# A helical minibinder against a Geobacteraceae DUF2914 domain

The binder covers a patch of strand surface and the adjoining loops, one of them rich in acidic side chains, on a DUF2914 domain-containing protein from Geobacteraceae. It is 94 residues long and meets the target with helices 1 and 2. All structures and binding effects described here are computed predictions rather than measurements.

Target sequence: MAVTTKIVKGNPIDSVRRISSSSVKALFCFTRLSKDGEDEAAIKHVWYKNDHVVAEYDLPVKGTRWRTYSRKLIEKGANGDWRVEALDEDGNILKSVNFRIN

Starting binder: GLSGLSSAELAARHARIQEEMQAVVRELKRRLRLSREQRKELNYRIRMATQSPEARRALEAKMAALRGAAREEGDREARGLVEELERLYRELIA

In silico complex, binder last:
């Protein structure tokens, strides 16, 4: 799981730990998943700024090896401590990533 | 609360404790026969508890219901798990 400035051919090109809000118009949270079985499932990305929820994205998982991402627009005044969590269908936190926008 | 921590450190601490609370809920499901919808609701309330005082009160109400269910079942292990959940909650909001 990574926050990245760009997705190219379904893959993140970098892994952001700290970035200026003036450097980008959007950030992407990439998640690679493995699951058992062929049934369609879903995950949710929850984006937090300074520990408050600012966006949620429902993302289908359509294979046993799946890559997906959510996109968050980065507007002026977005500076702060950010986190994205990936949740399973039962709302369990699977993974999280923290980063800073300056 | 923990007045010496940065906002990033507090957020990481909250996330760690919330994950531990969700692990306790997973252990409780068999003991109290929690439906999938009940587990989803508990996991949601745990995740949202740091967002507002109203969200905290909603989780407290759910934990009180779990304590009642554990007492009705007479399940000592379920009672211990609810006590652990309550301890983690107090740590979360400290």
């Amino acid at each position: 799981m990574a926050v990245t400035t760009k997705i190219v051919k379904g893959n993140p090109i970098d892994s952001v730990r700290r970035i200026s809000s003036s450097s980008v118009k959007a950030l992407f949270c990439f998640t690679r998943l493995s699951k058992d079985g062929e049934d369609e499932a879903a995950i949710k990305h929850v984006w937090y700024k300074n520990d408050h929820v600012v966006a949620e994205y429902d993302l289908p998982v359509k294979g046993t090896r799946w890559r997906t991402y959510s996109r968050k627009l980065i507007e002026k005044g977005a500076n702060g401590d950010w986190r994205v969590e990936a949740l399973d269908e039962d709302g369990n936190i699977l993974k999280s990533v923290n980063f800073r926008i300056n | 609360g923990l007045s010496g921590l940065s906002s990033a450190e507090l957020a990481a601490r909250h996330a760690r404790i919330q994950e531990e609370m969700q692990a306790v809920v997973r252990e409780l499901k068999r003991r109290l026969r929690l439906s999938r919808e009940q587990r989803k609701e508990l996991n949601y309330r745990i995740r949202m508890a740091t967002q507002s005082p109203e969200a905290r009160r909603a989780l407290e109400a759910k934990m009180a219901a779990l304590r009642g269910a554990a007492r009705e079942e007479g399940d000592r292990e379920a009672r211990g798990l609810v006590e652990e959940l309550e301890r983690l909650y107090r740590e979360l909001i400290a």

Each round alters the best design so far and is compared with it.

## Round 1: Gln51Tyr

Binder Gln51, on helix 2, hydrogen-bonds to the backbone of target Asp51 and Val53. Tyrosine here is predicted to be deleterious. The variant cannot be placed reliably on the target, perhaps because the ring is too bulky to lie so near the main chain.

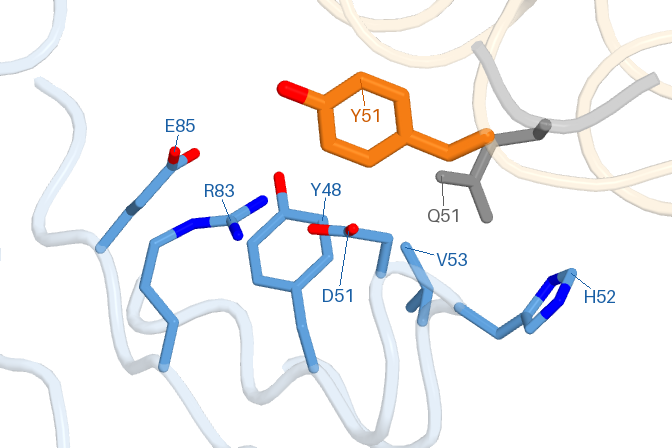
Gln51Tyr near target Asp51, His52 and Val53, with the old side chain gray, the new one orange and target residues blue. Throughout, dashed lines are the polar contacts of just the one model drawn; the discussion ignores those that don't recur across predictions.

## Round 2: Met48Arg

Met48, also on helix 2, only grazes target Val53. The arginine variant ranks lower and has no dependable binding mode. So slight an original contact does little to explain this.

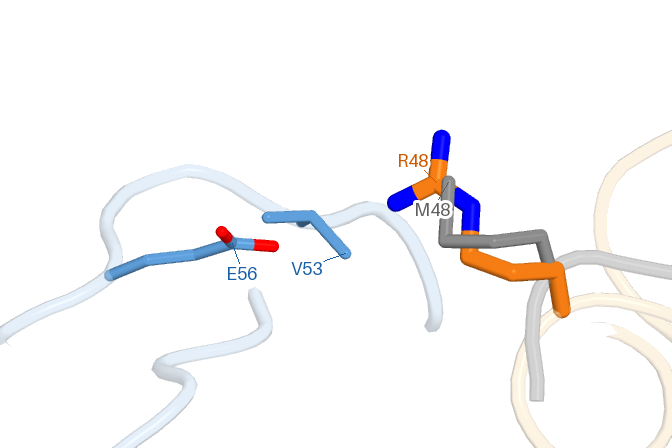
Met48Arg with target Val53 and Glu56.

## Round 3: Ala8Asn/Ala15Glu/Gln51Met

On helix 1, Ala8 rests against target Asp81 and Ala15 brushes target Arg83 and Glu85, while Gln51 makes its backbone hydrogen bonds. The combination underperforms in silico, and its placement is uncertain. A new carboxylate near Glu85 could be unfavorable, but the changes cannot be separated.

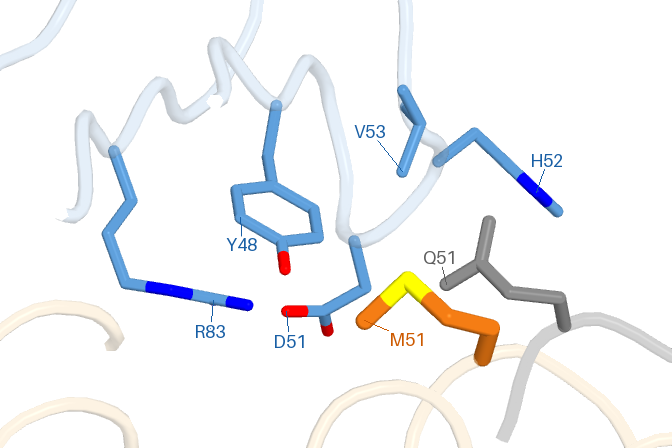
Gln51Met with target Tyr48, Asp51, His52 and Val53.

## Round 4: Arg36Glu/Arg47Gln/Gln51Met

Along helix 2, Arg36 forms salt bridges with target Glu89 and Asp90, Arg47 leans on target Leu87, and Gln51 bonds to the target backbone. The modelled interface deteriorates, leaving no trustworthy arrangement. Reversing a charge beside the acidic loop is a plausible cause, though not an isolated one.

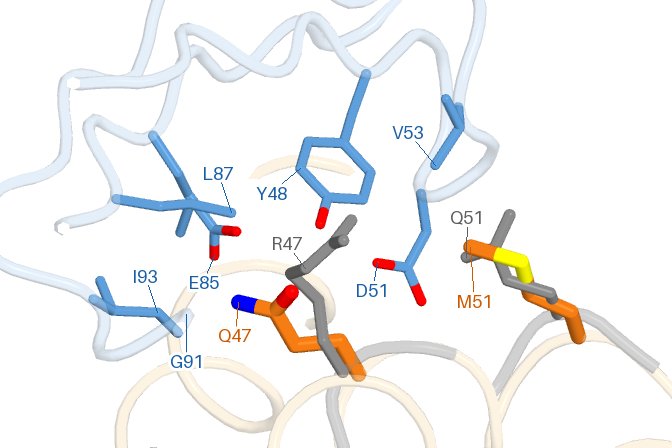
Arg47Gln and Gln51Met, overlaid on the earlier design's pose, with target Asp51, Val53 and Leu87.

## Round 5: Arg36Trp

Here Arg36, the partner of target Glu89 and Asp90, changes alone. Tryptophan ranks lower, with no clear docking. An indole cannot form salt bridges, which suggests that the loop needs positive charge here more than bulk.

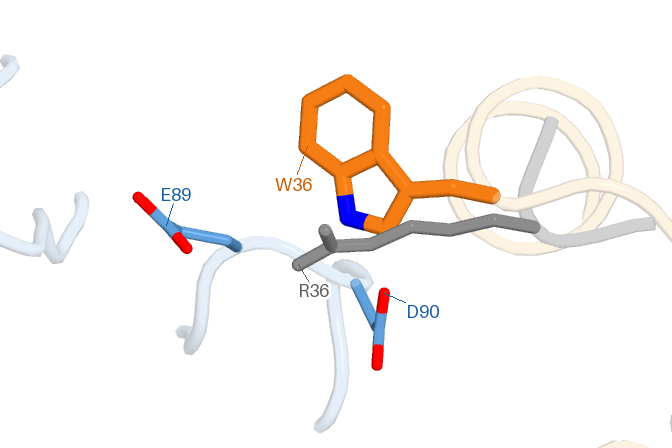
Arg36Trp with target Glu89 and Asp90.

## Round 6: Asn43Arg

Asn43 on helix 2 hydrogen-bonds to the target's Asp90 backbone and to Asn92, and lies against Gly91. Arginine is predicted to be neutral and is not kept.

It retains the backbone bond and contacts Gly91 and Asn92. Binder Ser7, Met48 and Gln51 gain contacts, while Glu19 and Gln22 lose some, so the two effects may cancel.

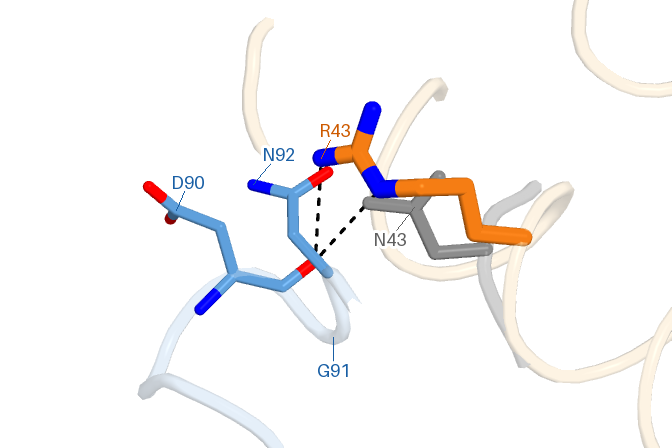
Asn43Arg with target Asp90, Gly91 and Asn92.

## Round 7: Arg26Asp

Arg26 on helix 1 hydrogen-bonds to target Asn92. With aspartate the design underperforms in silico and finds no convincing position. The added negative charge may be repelled by the acidic loop.

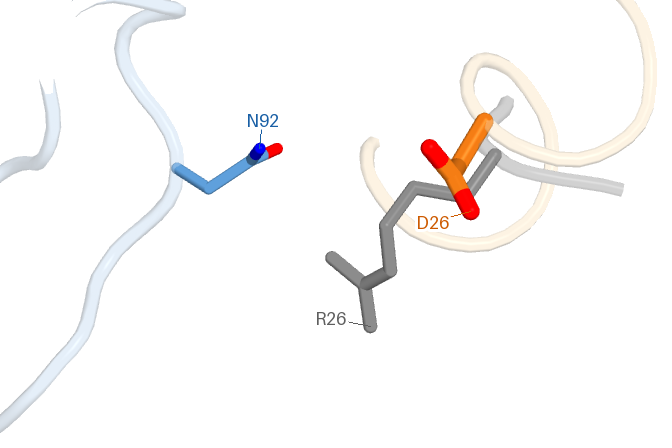
Arg26Asp with target Asn92.

## Round 8: Ala8Gly/Arg36Asn/Met48Leu

These changes replace the binder residues touching target Asp81 (Ala8), Glu89 and Asp90 (Arg36) and, marginally, Val53 (Met48). Together they are predicted to be deleterious, and the complex is poorly defined. Losing the Arg36 charge would fit round 5, although glycine could also loosen helix 1.

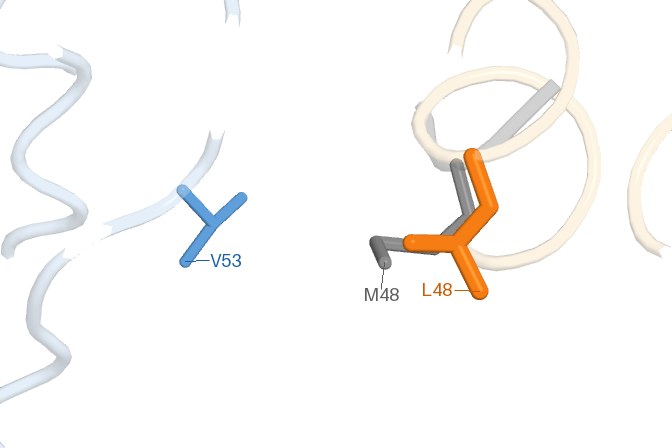
Met48Leu, overlaid on the earlier design's pose, with target Val53.

## Round 9: Gln18Ile

Gln18 on helix 1 has no consistent partner on the target. Isoleucine outperforms it in silico and is carried forward. The new side chain just reaches target Ile93. Nonpolar company for that residue may help, but the contact is too light to be a full explanation.

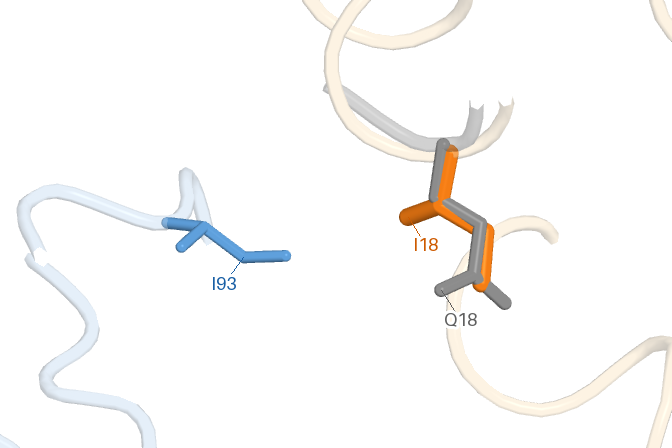
Gln18Ile with target Ile93.

## Round 10: Gln22Phe

One turn along helix 1, Gln22 hydrogen-bonds to the backbone of target Gly91 and Ile93. The modelled interface deteriorates sharply with phenylalanine, and no reliable complex emerges. The ring probably leaves those backbone groups unpaired and may crowd the loop.

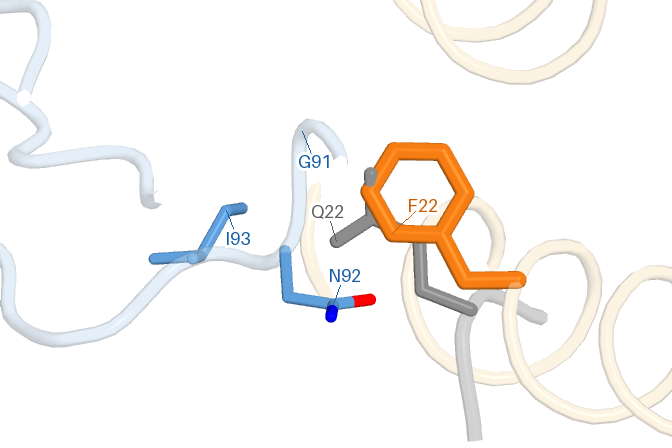
Gln22Phe with target Gly91, Asn92 and Ile93.

## Round 11: His14Met/Arg26Leu/Arg47Met

His14 on helix 1 hydrogen-bonds to target Asp51, and Arg26 to target Asn92. Arg47 now pairs with target Glu56 as well as touching Leu87. This variant ranks far lower, its placement unresolved. Removing polar partners and positive charge together may be too much for an acidic surface, but no single change can be blamed.

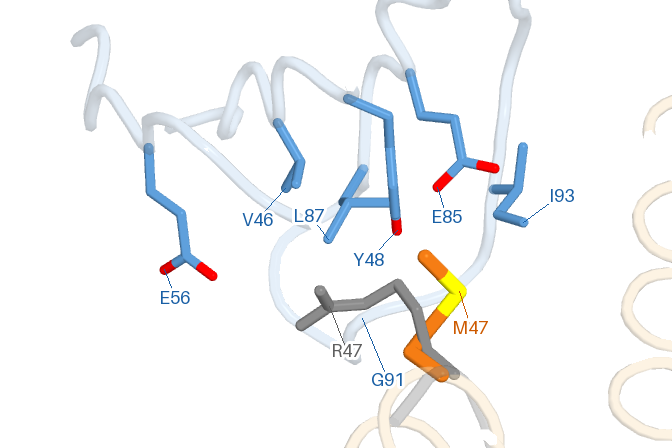
Arg47Met, overlaid on the earlier design's pose, with target Glu56, Glu85 and Leu87.

## Round 12: Glu19Gln

Glu19 on helix 1 sits against target Ile93. Its amide counterpart is predicted to be beneficial and joins the best design so far.

Gln19 keeps that contact, and binder Arg47 now reaches Ile93 too. The binder loses the links from Ala11 to Asp51, Arg47 to Glu56 and Gln51 to the Val53 backbone. Shedding a negative charge near an acidic target is the likeliest benefit.

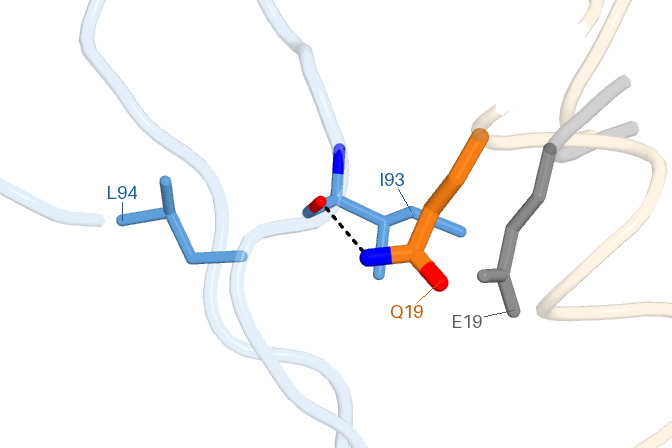
Glu19Gln with target Ile93 and Leu94.

## Round 13: Arg47Asn

Arg47 lies across target Leu87 and Ile93. Shortening it to asparagine gives a lower-ranking design.

Asn47 hydrogen-bonds to the target's Gly91 backbone, binder Lys40 reaches Glu89, and Gln51 regains the Val53 backbone. These gains apparently do not repay the loss of arginine's charge and its long stem over the hydrophobic pair.

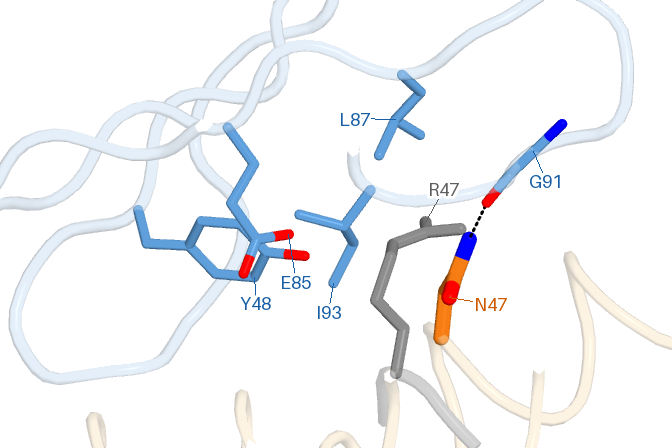
Arg47Asn with target Leu87, Gly91 and Ile93.

## Round 14: Asn43Leu

Leucine replaces the similarly sized Asn43, which bonds to the target's Asp90 backbone and Asn92. The change is predicted to be strongly deleterious, with no credible docking. Since the larger arginine was tolerated and kept the backbone bond, hydrogen bonding seems to matter more than size.

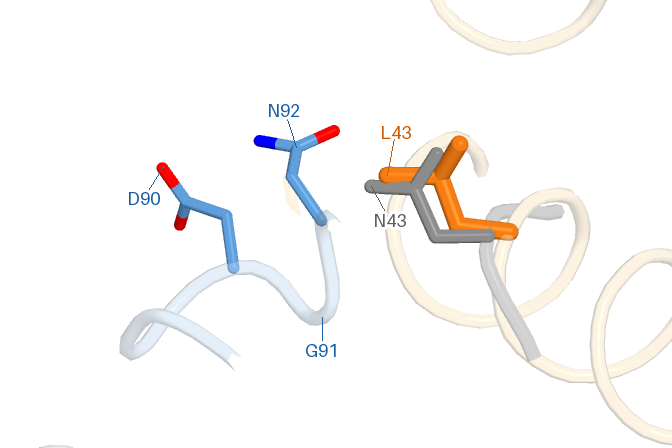
Asn43Leu with target Asp90, Gly91 and Asn92.

## Round 15: Ala15Asn/Lys40Arg/Gln51Val

Ala15 now skims target Ser96, Lys40 on helix 2 rests on target Asp90, and Gln51 bonds to the target's Asp51 backbone. The modelled interface improves, and all three changes are kept.

Asn15 hydrogen-bonds to Ser96. Arg40 stays against Asp90 and bonds to the Glu89 backbone, while Arg47 gains a bond to the Gly91 backbone. Val51 only brushes Asp51, so the glutamine's bond appears dispensable here. The new hydrogen bonds may explain the gain, but credit belongs to the set.

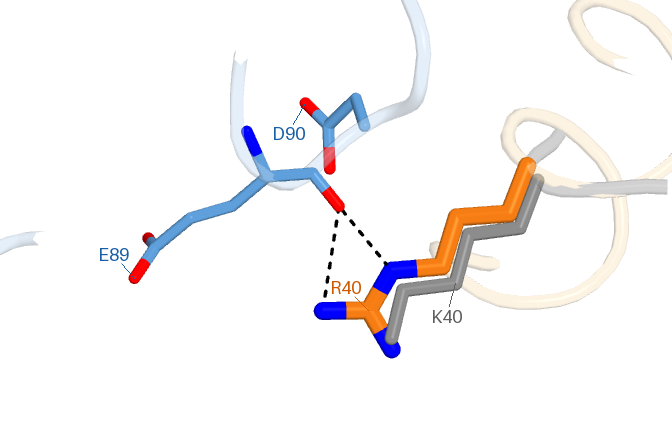
Lys40Arg with target Glu89 and Asp90.

## Round 16: Ile18Tyr/Gln22Met

Ile18 by now nestles against target Ile93, and Gln22 bonds to the Gly91 and Ile93 backbone while touching Asn92. The pair of changes underperforms badly in silico, and the binder's position becomes uncertain. Losing the Gln22 amide would fit round 10, though the tyrosine's bulk may contribute.

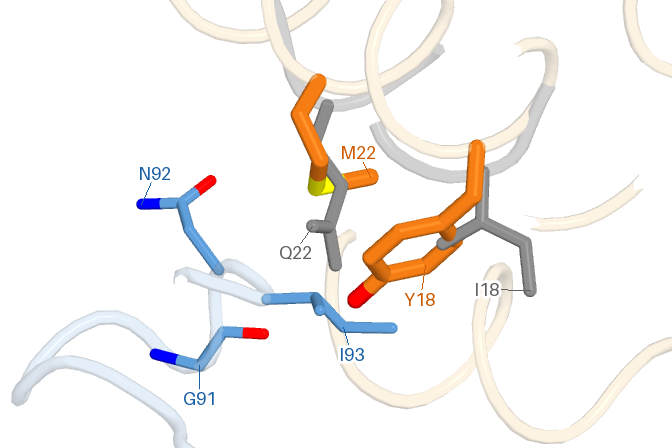
Ile18Tyr and Gln22Met, overlaid on the earlier design's pose, with target Gly91, Asn92 and Ile93.

## Round 17: Asn15Leu/Arg26Ser

On helix 1, Asn15 hydrogen-bonds to target Ser96 and Arg26 to target Asn92. The new design ranks higher, and both changes stay.

Leu15 lies against Ile93 and Ser96, while Ser26 makes only glancing contact with Asn92. Extra nonpolar cover for Ile93 may be the benefit, though neither change is isolated. The Arg26 bond seems expendable, consistent with charge being the problem in round 7.

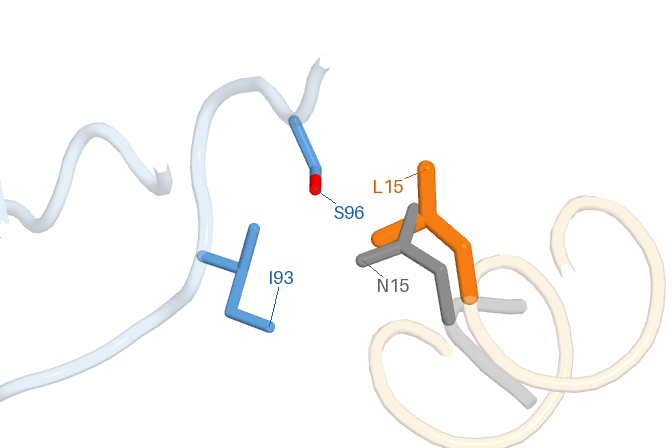
Asn15Leu and Arg26Ser with target Ile93 and Ser96.

## The resulting design

The best design overall comes from round 17 and differs from the start by Ala15Leu/Gln18Ile/Glu19Gln/Arg26Ser/Lys40Arg/Gln51Val. It ranks far higher than the starting binder, and its interface is predicted with confidence.

Final binder: GLSGLSSAELAARHLRIIQEMQAVVSELKRRLRLSREQRRELNYRIRMATVSPEARRALEAKMAALRGAAREEGDREARGLVEELERLYRELIA

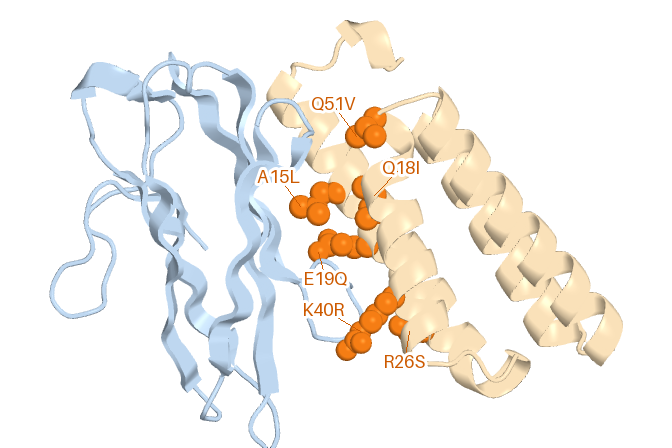
The whole final complex, with the target pale blue, the binder pale orange and side chains that differ from the start as orange spheres.

## What this target wants

The predictions favor a binder that grips the target loop from Glu89 to Ile93 with both helices. Its acidic end suits positive side chains: binder Arg36 forms salt bridges with Glu89 and Asp90, Arg39 pairs with Asp90, and Arg40 bonds to the Glu89 backbone. The loop's main chain also calls for hydrogen-bonding partners at binder Gln22 and Asn43.

Target Ile93 appears to prefer aliphatic neighbors, supplied by Leu15 and Ile18, and an uncharged Gln19, which finally bonds to its backbone. Position 47 suits a long, basic side chain: arginine covers target Leu87 and Ile93, bonds to the Gly91 backbone and pairs with Glu85.

Binder positions 26 and 51 can be small, at least alongside the changes they came with. The predictions disfavor acidic residues at 19 and 26, nonpolar ones at 22 and 43, loss of arginine at 36 or 47, arginine at 48 and tyrosine at 51.